Shaping a minibinder against a bacterial ASCH domain-containing protein

Our target is a bacterial ASCH domain-containing protein: MLALSIKQPWAWMIVSGVGRIPKDVENRNWSTKIRGEILIHASKTFDWYGLEEIREIDATVFHDIYCKFDLNVAHPATRSGEFSGIVGKATLIDCVTEYDNPWFFGPNGFRLKDSQPLPFYRFPGKPGFFDVPWPPSMSEPSDLFQVSELSDSIKQKGNQQ

We start from this 87-residue minibinder: MSLSKEAFEFLVKNGMLNDEDTAKRLSKFFEDGGDDDVSDDDDLIRLESAFKKLQKAIEKGAPSEKLNILAVRVISLLKKIADEYEQ

Co-folded model of the target and the binder:
């Protein structure tokens, strides 16, 4: 299933639907023709520079992030939160260059519908859209269990970008 | 002059970039030609897009609340560029 990697706290904002106006758009410098259901992946990185924008747009969301990620703690290693893994899913319905939503910064916006959280599933991120074996019950760490079926799946997507 | 450098100069002129260390780093970044190839720099692309939005909102007489949100985006991107330039 295709996934998109997004920095925290933006990934959490998408899947949780917090705020007066939910974040139903992901901002990228590139466009896409991909449509349909995608997994939302939280990258390994927290966007500290984004916090000032969030506070200015919706102080209640800023407070919720502060609690969710335990931002009272100075060190990232002790900060609570979900990083480097799947945190939810949404439906990619459009790619736009204008959108009247405070969370649209552009230049491109991937419009999302029906976003929802999923149980956290640790998985390494990649640039752009990448394939994740789904559901995760097939991703056991056993070397003997997994490899041949997964590699057939991956090969079909290598030339679509 | 790049739109990225115009954004920096606009903020300095209007007293919206008050961190002297950040302003010095950005001044050096632009003097060193950091904006010479915007097409390959994600943060410069985002900065130019954000500044165009701010300029259009000013021209349309947008309320100060919206102008503040747009300005904070421009400031955030400039601070990121400044912090990464000395790394």
């Amino acid at each position: 299933m295709l996934a998109l990697s997004i920095k925290q706290p933006w990934a959490w904002m998408i899947v949780s639907g917090v705020g007066r106006i939910p974040k139903d758009v992901e901002n990228r410098n590139w466009s896409t023709k991909i449509r349909g259901e995608i997994l939302i992946h939280a990258s390994k990185t927290f966007d500290w520079y984004g916090l000032e924008e969030i506070r200015e747009i919706d102080a209640t969301v800023f407070h919720d992030i502060y609690c969710k990620f335990d931002l009272n703690v100075a060190h990232p290693a002790t900060r609570s939160g979900e990083f480097s893994g799947i945190v939810g899913k949404a439906t990619l319905i459009d790619c736009v260059t204008e959108y009247d939503n405070p969370w649209f910064f552009g230049p491109n916006g991937f419009r999302l519908k029906d976003s929802q959280p999923l149980p956290f599933y640790r998985f390494p991120g990649k640039p752009g859209f990448f394939d994740v074996p789904w559901p995760p019950s097939m991703s056991e760490p056993s070397d003997l269990f997994q490899v041949s079926e997964l590699s057939d799946s991956i090969k079909q997507k290598g030339n679509q970008q | 002059m790049s739109l990225s450098k115009e954004a920096f100069e606009f903020l300095v002129k209007n007293g919206m970039l008050n961190d002297e260390d950040t302003a010095k780093r950005l001044s050096k970044f632009f003097e060193d030609g950091g904006d010479d190839d915007v097409s390959d720099d994600d943060d410069l692309i985002r900065l130019e897009s954000a500044f165009k939005k701010l300029q259009k909102a000013i021209e349309k007489g947008a309320p100060s609340e919206k102008l503040n949100i747009l300005a904070v985006r421009v400031i955030s991107l400039l601070k990121k560029i400044a912090d990464e330039y000395e790394q």

The site on the target has two parts. A helix carrying Y49, E52, E53, E56 and I57 faces the binder's fourth helix, while loops carrying N29, F104, F105 and P107 mostly meet its third. All the structures and outcomes here are computed predictions, and none has been checked by experiment. Each trial makes one or more swaps in the best binder so far, which we call the working design.

For S76->V, predicted binding to the target is lower. This fourth-helix serine hydrogen bonds to the backbone of target Y49 and rests against target E53. Valine has no hydroxyl for that bond, which may matter here, though the variant cannot be placed reliably on the target. We keep the starting design.

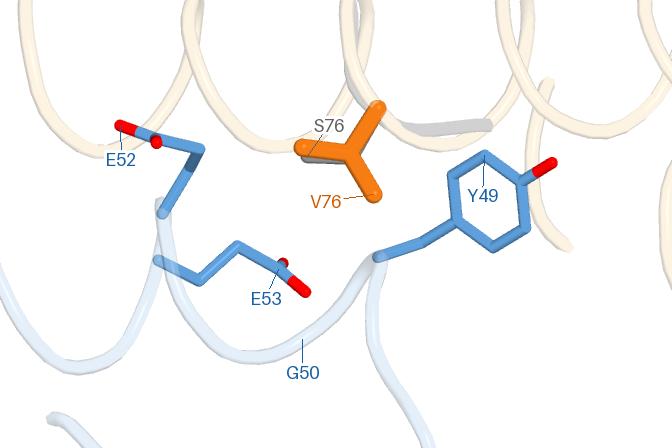
S76->V is overlaid on the earlier pose, with the old side chain gray, the new one orange, and target Y49, G50, E52 and E53 blue. These views use one predicted model apiece and draw its polar contacts as dashes; some don't hold up in repeat predictions, and the text doesn't count them.

The outcome of N68->S is a large predicted gain in binding. Both asparagine and the smaller serine only graze target E56 from the fourth helix, so the contacts do not explain the gain. S68 enters the working design.

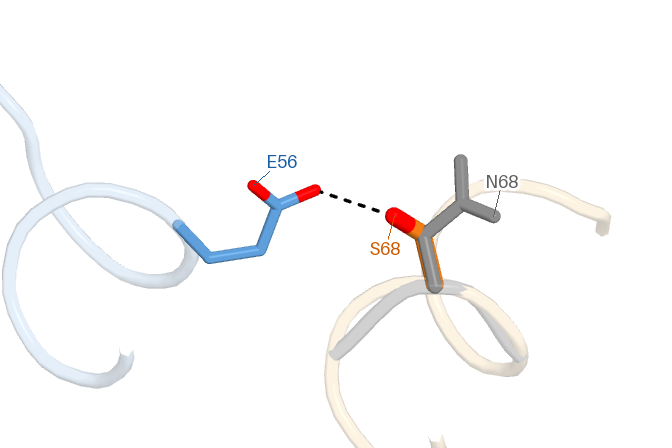
N68->S is shown beside target E56.

Here V72->T is examined. Predicted binding is greatly diminished by it. V72, in the fourth helix, lies against target E52, E53 and E56. Threonine replaces a methyl with a hydroxyl, perhaps a poorer match for the glutamates' carbon stems in this version of the binder. No dependable pose emerges, and valine stays.

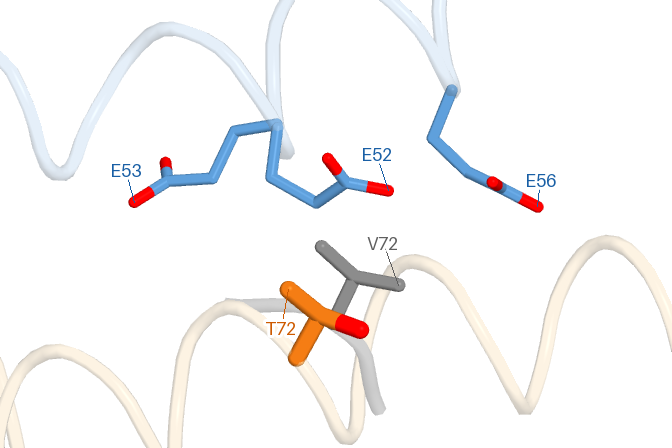
V72->T is overlaid on the earlier pose with target E52, E53 and E56.

For R46->D/I69->N/K80->I, modelled binding is much lower. In the working design, R46 meets target N29, I69 covers target E56 and I57, and K80 leans on target Y49. Making position 69 polar could spoil a hydrophobic contact, but the new placement is uncertain and the swaps cannot be separated. We keep none.

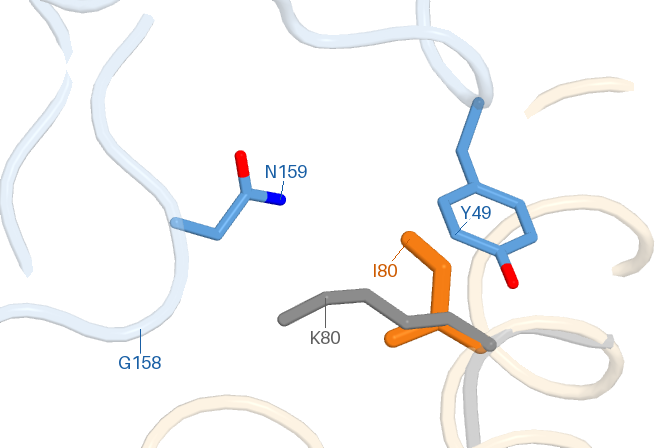
K80->I is overlaid on the earlier pose with target Y49, G158 and N159.

The outcome of I45->E/K53->Q/I69->L is a large loss of predicted binding. Binder I45 touches target N29, K53 hydrogen bonds to the backbone of target F104 and F105, and I69 fits against target E56 and I57. Changing charge or shape at all three patches plausibly unsettles the fit, although there is no trustworthy pose to inspect. The set is dropped.

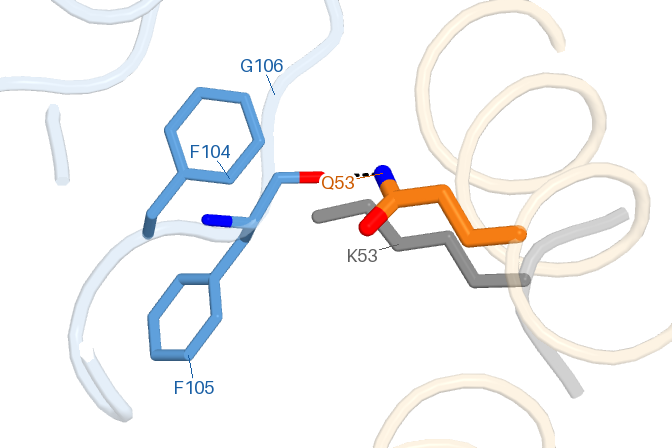
K53->Q is shown with target F104, F105 and G106.

Here we examine K53->R/S76->V. Computed binding is greatly enhanced. In the third helix, R53 stays against target F104 and trades lysine's backbone hydrogen bonds for a salt bridge to target E98. V76 spreads over target Y49, E52 and E53, where serine now touches only E53, while binder R73 loses its packing against that glutamate. Valine alone hurt the starting design, so either arginine outweighs it or it suits its new company. Both swaps go forward.

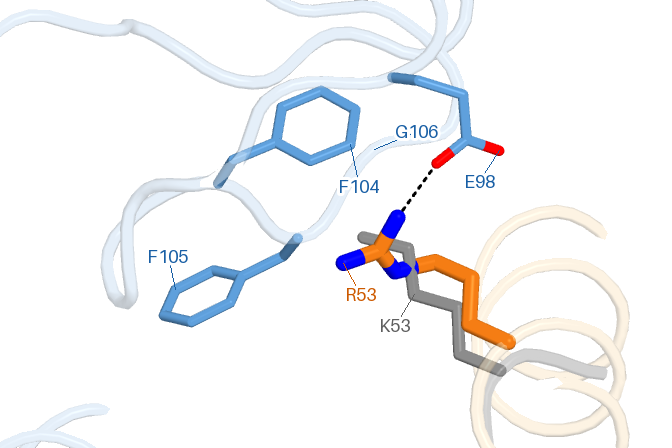
K53->R is shown with target E98, F104, F105 and G106.

For R73->E/K80->R/D83->L, all in the fourth helix, expected binding is far lower. R73 forms a salt bridge with target E53 and lies on target F105. K80 and D83 both touch target Y49, with D83 hydrogen bonding to it. Reversing the charge at 73 probably brings repulsion, and leucine cannot replace that hydrogen bond. The variant has no clear pose and is set aside.

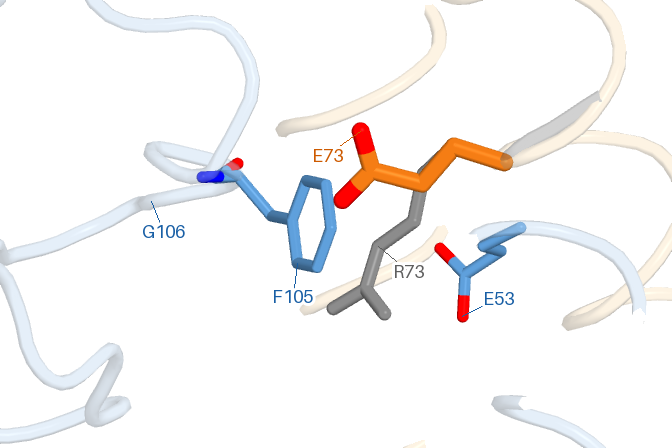
R73->E is overlaid on the earlier pose with target E53, F105 and G106.

The outcome of K80->E is a predicted loss of binding. Lysine sits near the positive target K7, but glutamate finds a like charge of its own in target D47. Both rest on target Y49, so the swap seems to exchange one repulsion for another. K80 remains.

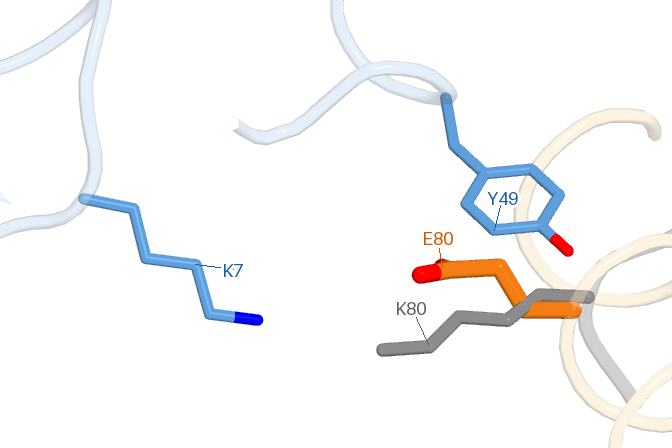
K80->E is shown with target K7 and Y49.

Here E9->A/D36->K/S68->R is examined. Predicted binding is enhanced. Position 9, in the first helix, and position 36, in a loop, make no lasting target contact before or after. R68 reaches target E56 with a salt bridge where serine only brushed it, while binder D42 loses a hydrogen bond to target N29. The bridge is a plausible cause, though it is not tested alone. All three swaps join the working design.

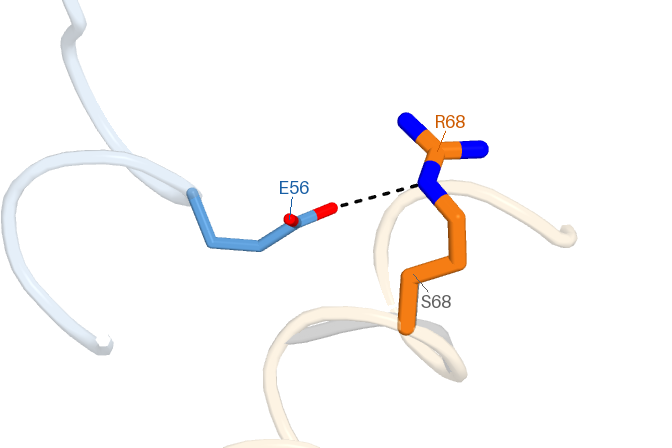
S68->R is shown beside target E56.

For V76->F, computed binding is lower. The ring keeps target E52 and E53 but leaves Y49 for E56, and its bulk appears to shift the interface. Binder D42, K66 and I69 gain contacts with target N29, D100 and P102, respectively. However, R68 loses its bridge, V72 comes off target E52, and R53 gives up a hydrogen bond it now makes to the backbone of target F104. We retain valine.

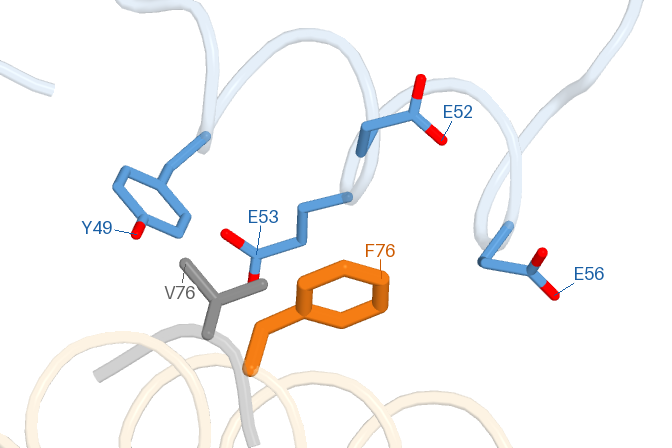
V76->F is shown with target Y49, E52, E53 and E56.

The outcome of I81->M is no real change in predicted binding. Neither hydrophobic side chain engages the target steadily from this fourth-helix position. Binder R46 slips off target N29, and V72 off target E52 and E53, at no evident cost. The working design keeps I81.

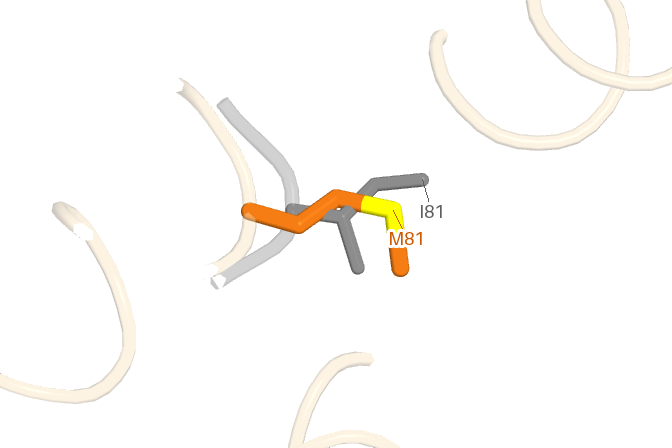
I81->M is shown with no target residue near enough to draw.

Here we examine R46->A. Modelled binding is essentially unaffected. Arginine lies against target N29 from the third helix, whereas alanine merely skims target N29 and P107. The long side chain therefore seems dispensable, but the swap is not adopted.

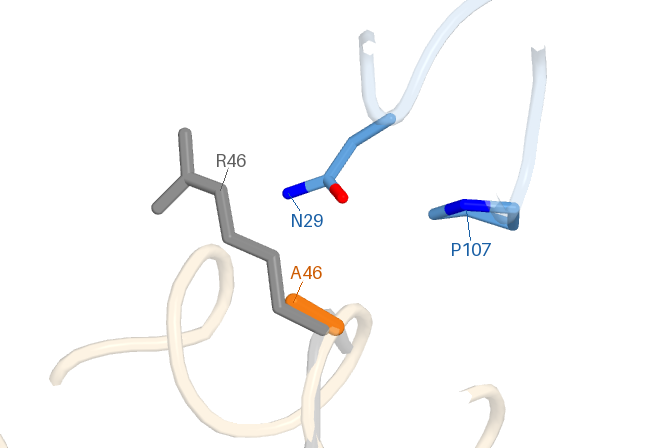
R46->A is shown with target N29 and P107.

For S4->P/V72->T, predicted binding is steady. Position 4, in the first helix, stays clear of the target, and T72 preserves valine's contacts with target E52, E53 and E56. The same swap was very costly earlier, so the changes adopted since may make the interface more forgiving. Neither swap is kept.

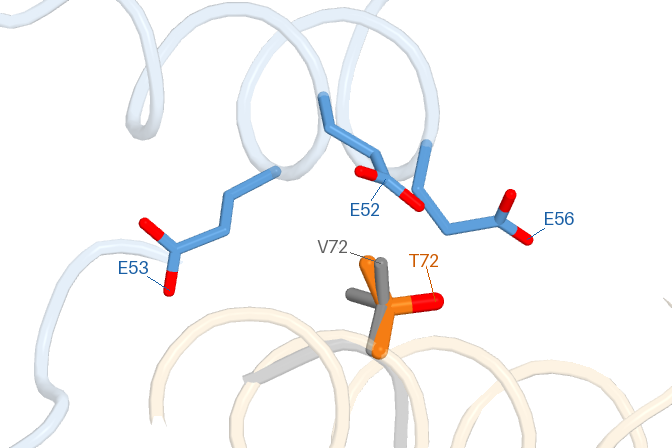
V72->T is shown with target E52, E53 and E56.

The outcome of I45->M/R53->I/I69->E is a large predicted loss of binding. Methionine reshapes the side chain beside target N29, and isoleucine cannot make arginine's hydrogen bond to the backbone of target F104. Glutamate replaces the hydrophobic partner of target I57 with a negative charge near an acidic helix. Any of these could contribute, and the pose is unresolved. We discard the set.

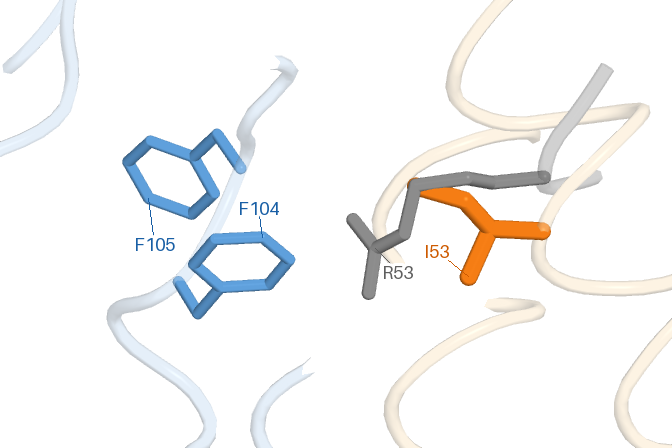
R53->I is shown with target F104 and F105.

Here R25->K/R46->A/V72->T is examined. Expected binding is about the same. Position 25, in the second helix, stays positive and has no stable target contact. A46 again only grazes target N29, and T72 again holds valine's place on the three target glutamates. This supports the tolerance we have seen, and the working design is unchanged.

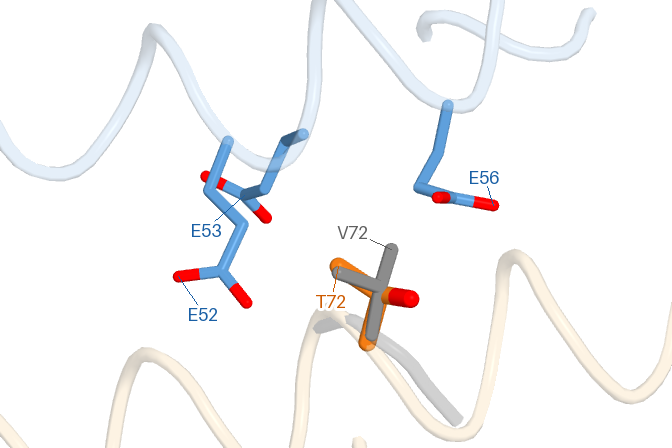
V72->T is drawn beside target E52, E53 and E56.

For N18->K, computed binding is steady. The swap adds positive charge to a binder loop with no persistent target contact either way, which likely explains the indifference. N18 stays.

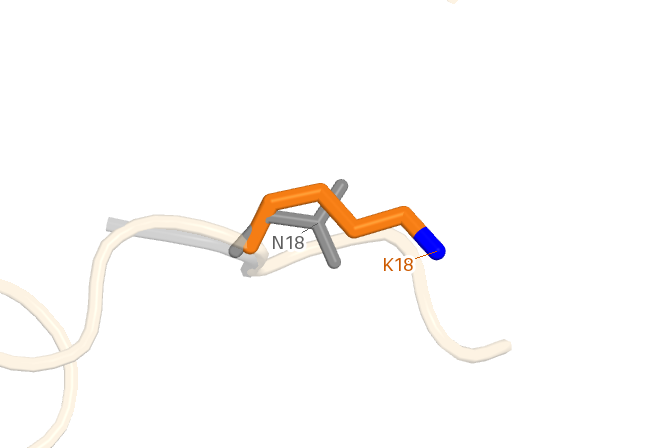
N18->K is shown with no target residue close enough to include.

The outcome of V72->I/R73->N/K80->Q is a large loss of modelled binding. Isoleucine adds bulk against the target's glutamates, asparagine cannot form the salt bridge to target E53, and glutamine shortens the side chain on target Y49. The missing bridge is a reasonable suspect, but with three swaps and no reliable pose we cannot assign blame. None goes forward.

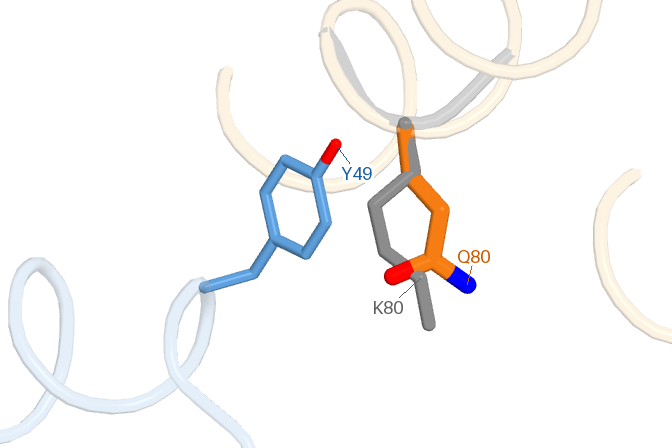
K80->Q is overlaid on the earlier pose with target Y49.

Here we examine D41->Q. Predicted binding is essentially unaffected. The swap removes a negative charge from the third helix, but neither residue makes sustained contact with the target. We keep D41.

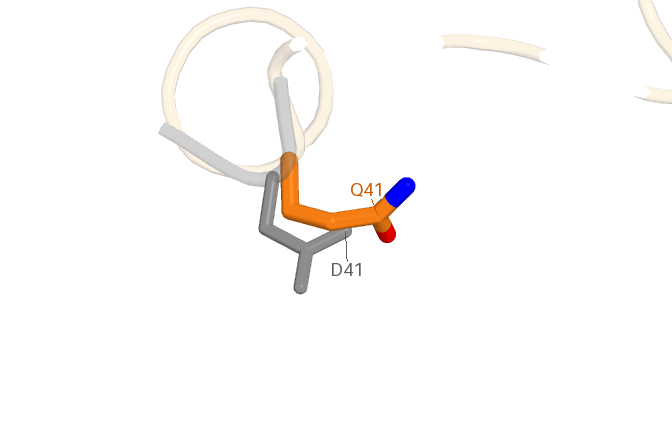
D41->Q is shown with no target residue in drawing range.

The best design overall carries E9->A/D36->K/K53->R/N68->R/S76->V. It is predicted to bind far better than the start, with a confidently modelled interface.

Its sequence is: MSLSKEAFAFLVKNGMLNDEDTAKRLSKFFEDGGDKDVSDDDDLIRLESAFKRLQKAIEKGAPSEKLRILAVRVIVLLKKIADEYEQ

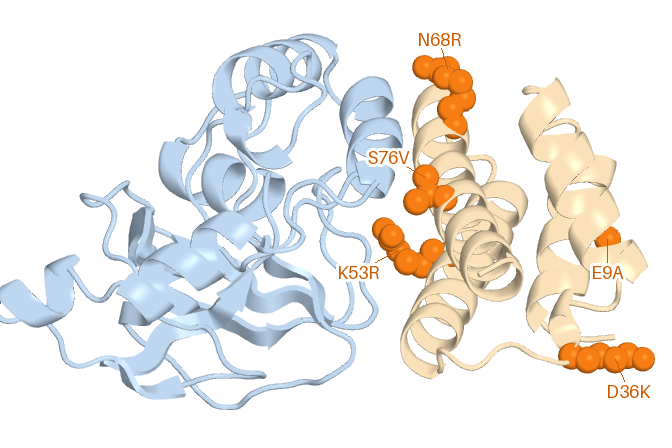
The whole final complex is shown with the target pale blue, the binder pale orange, and side chains that differ from the start as orange spheres.

So what does this target want? Along its acidic helix, the predictions favor long positive side chains, with binder R68, R73 and K79 pairing with target E56, E53 and E52, respectively. Between them they favor compact packing residues: I69 on target I57, and valines at 72 and 76, the latter adopted together with R53. Binder K80 and D83 add packing and a hydrogen bond at target Y49. At the loops, the favored design has a long hydrogen bond donor, R53, at target F104, a small S49 on target P107, and D42 and I45 at target N29. Binder position 46 can shrink to alanine.

The predictions argue against a bulky ring at binder position 76 and glutamate at 80, and they tolerate threonine at 72 only in the later design. Every combination that replaces I69 or R73, or removes the positive charge at 53, fares much worse, so those features are worth preserving, even though none of those swaps is tested alone.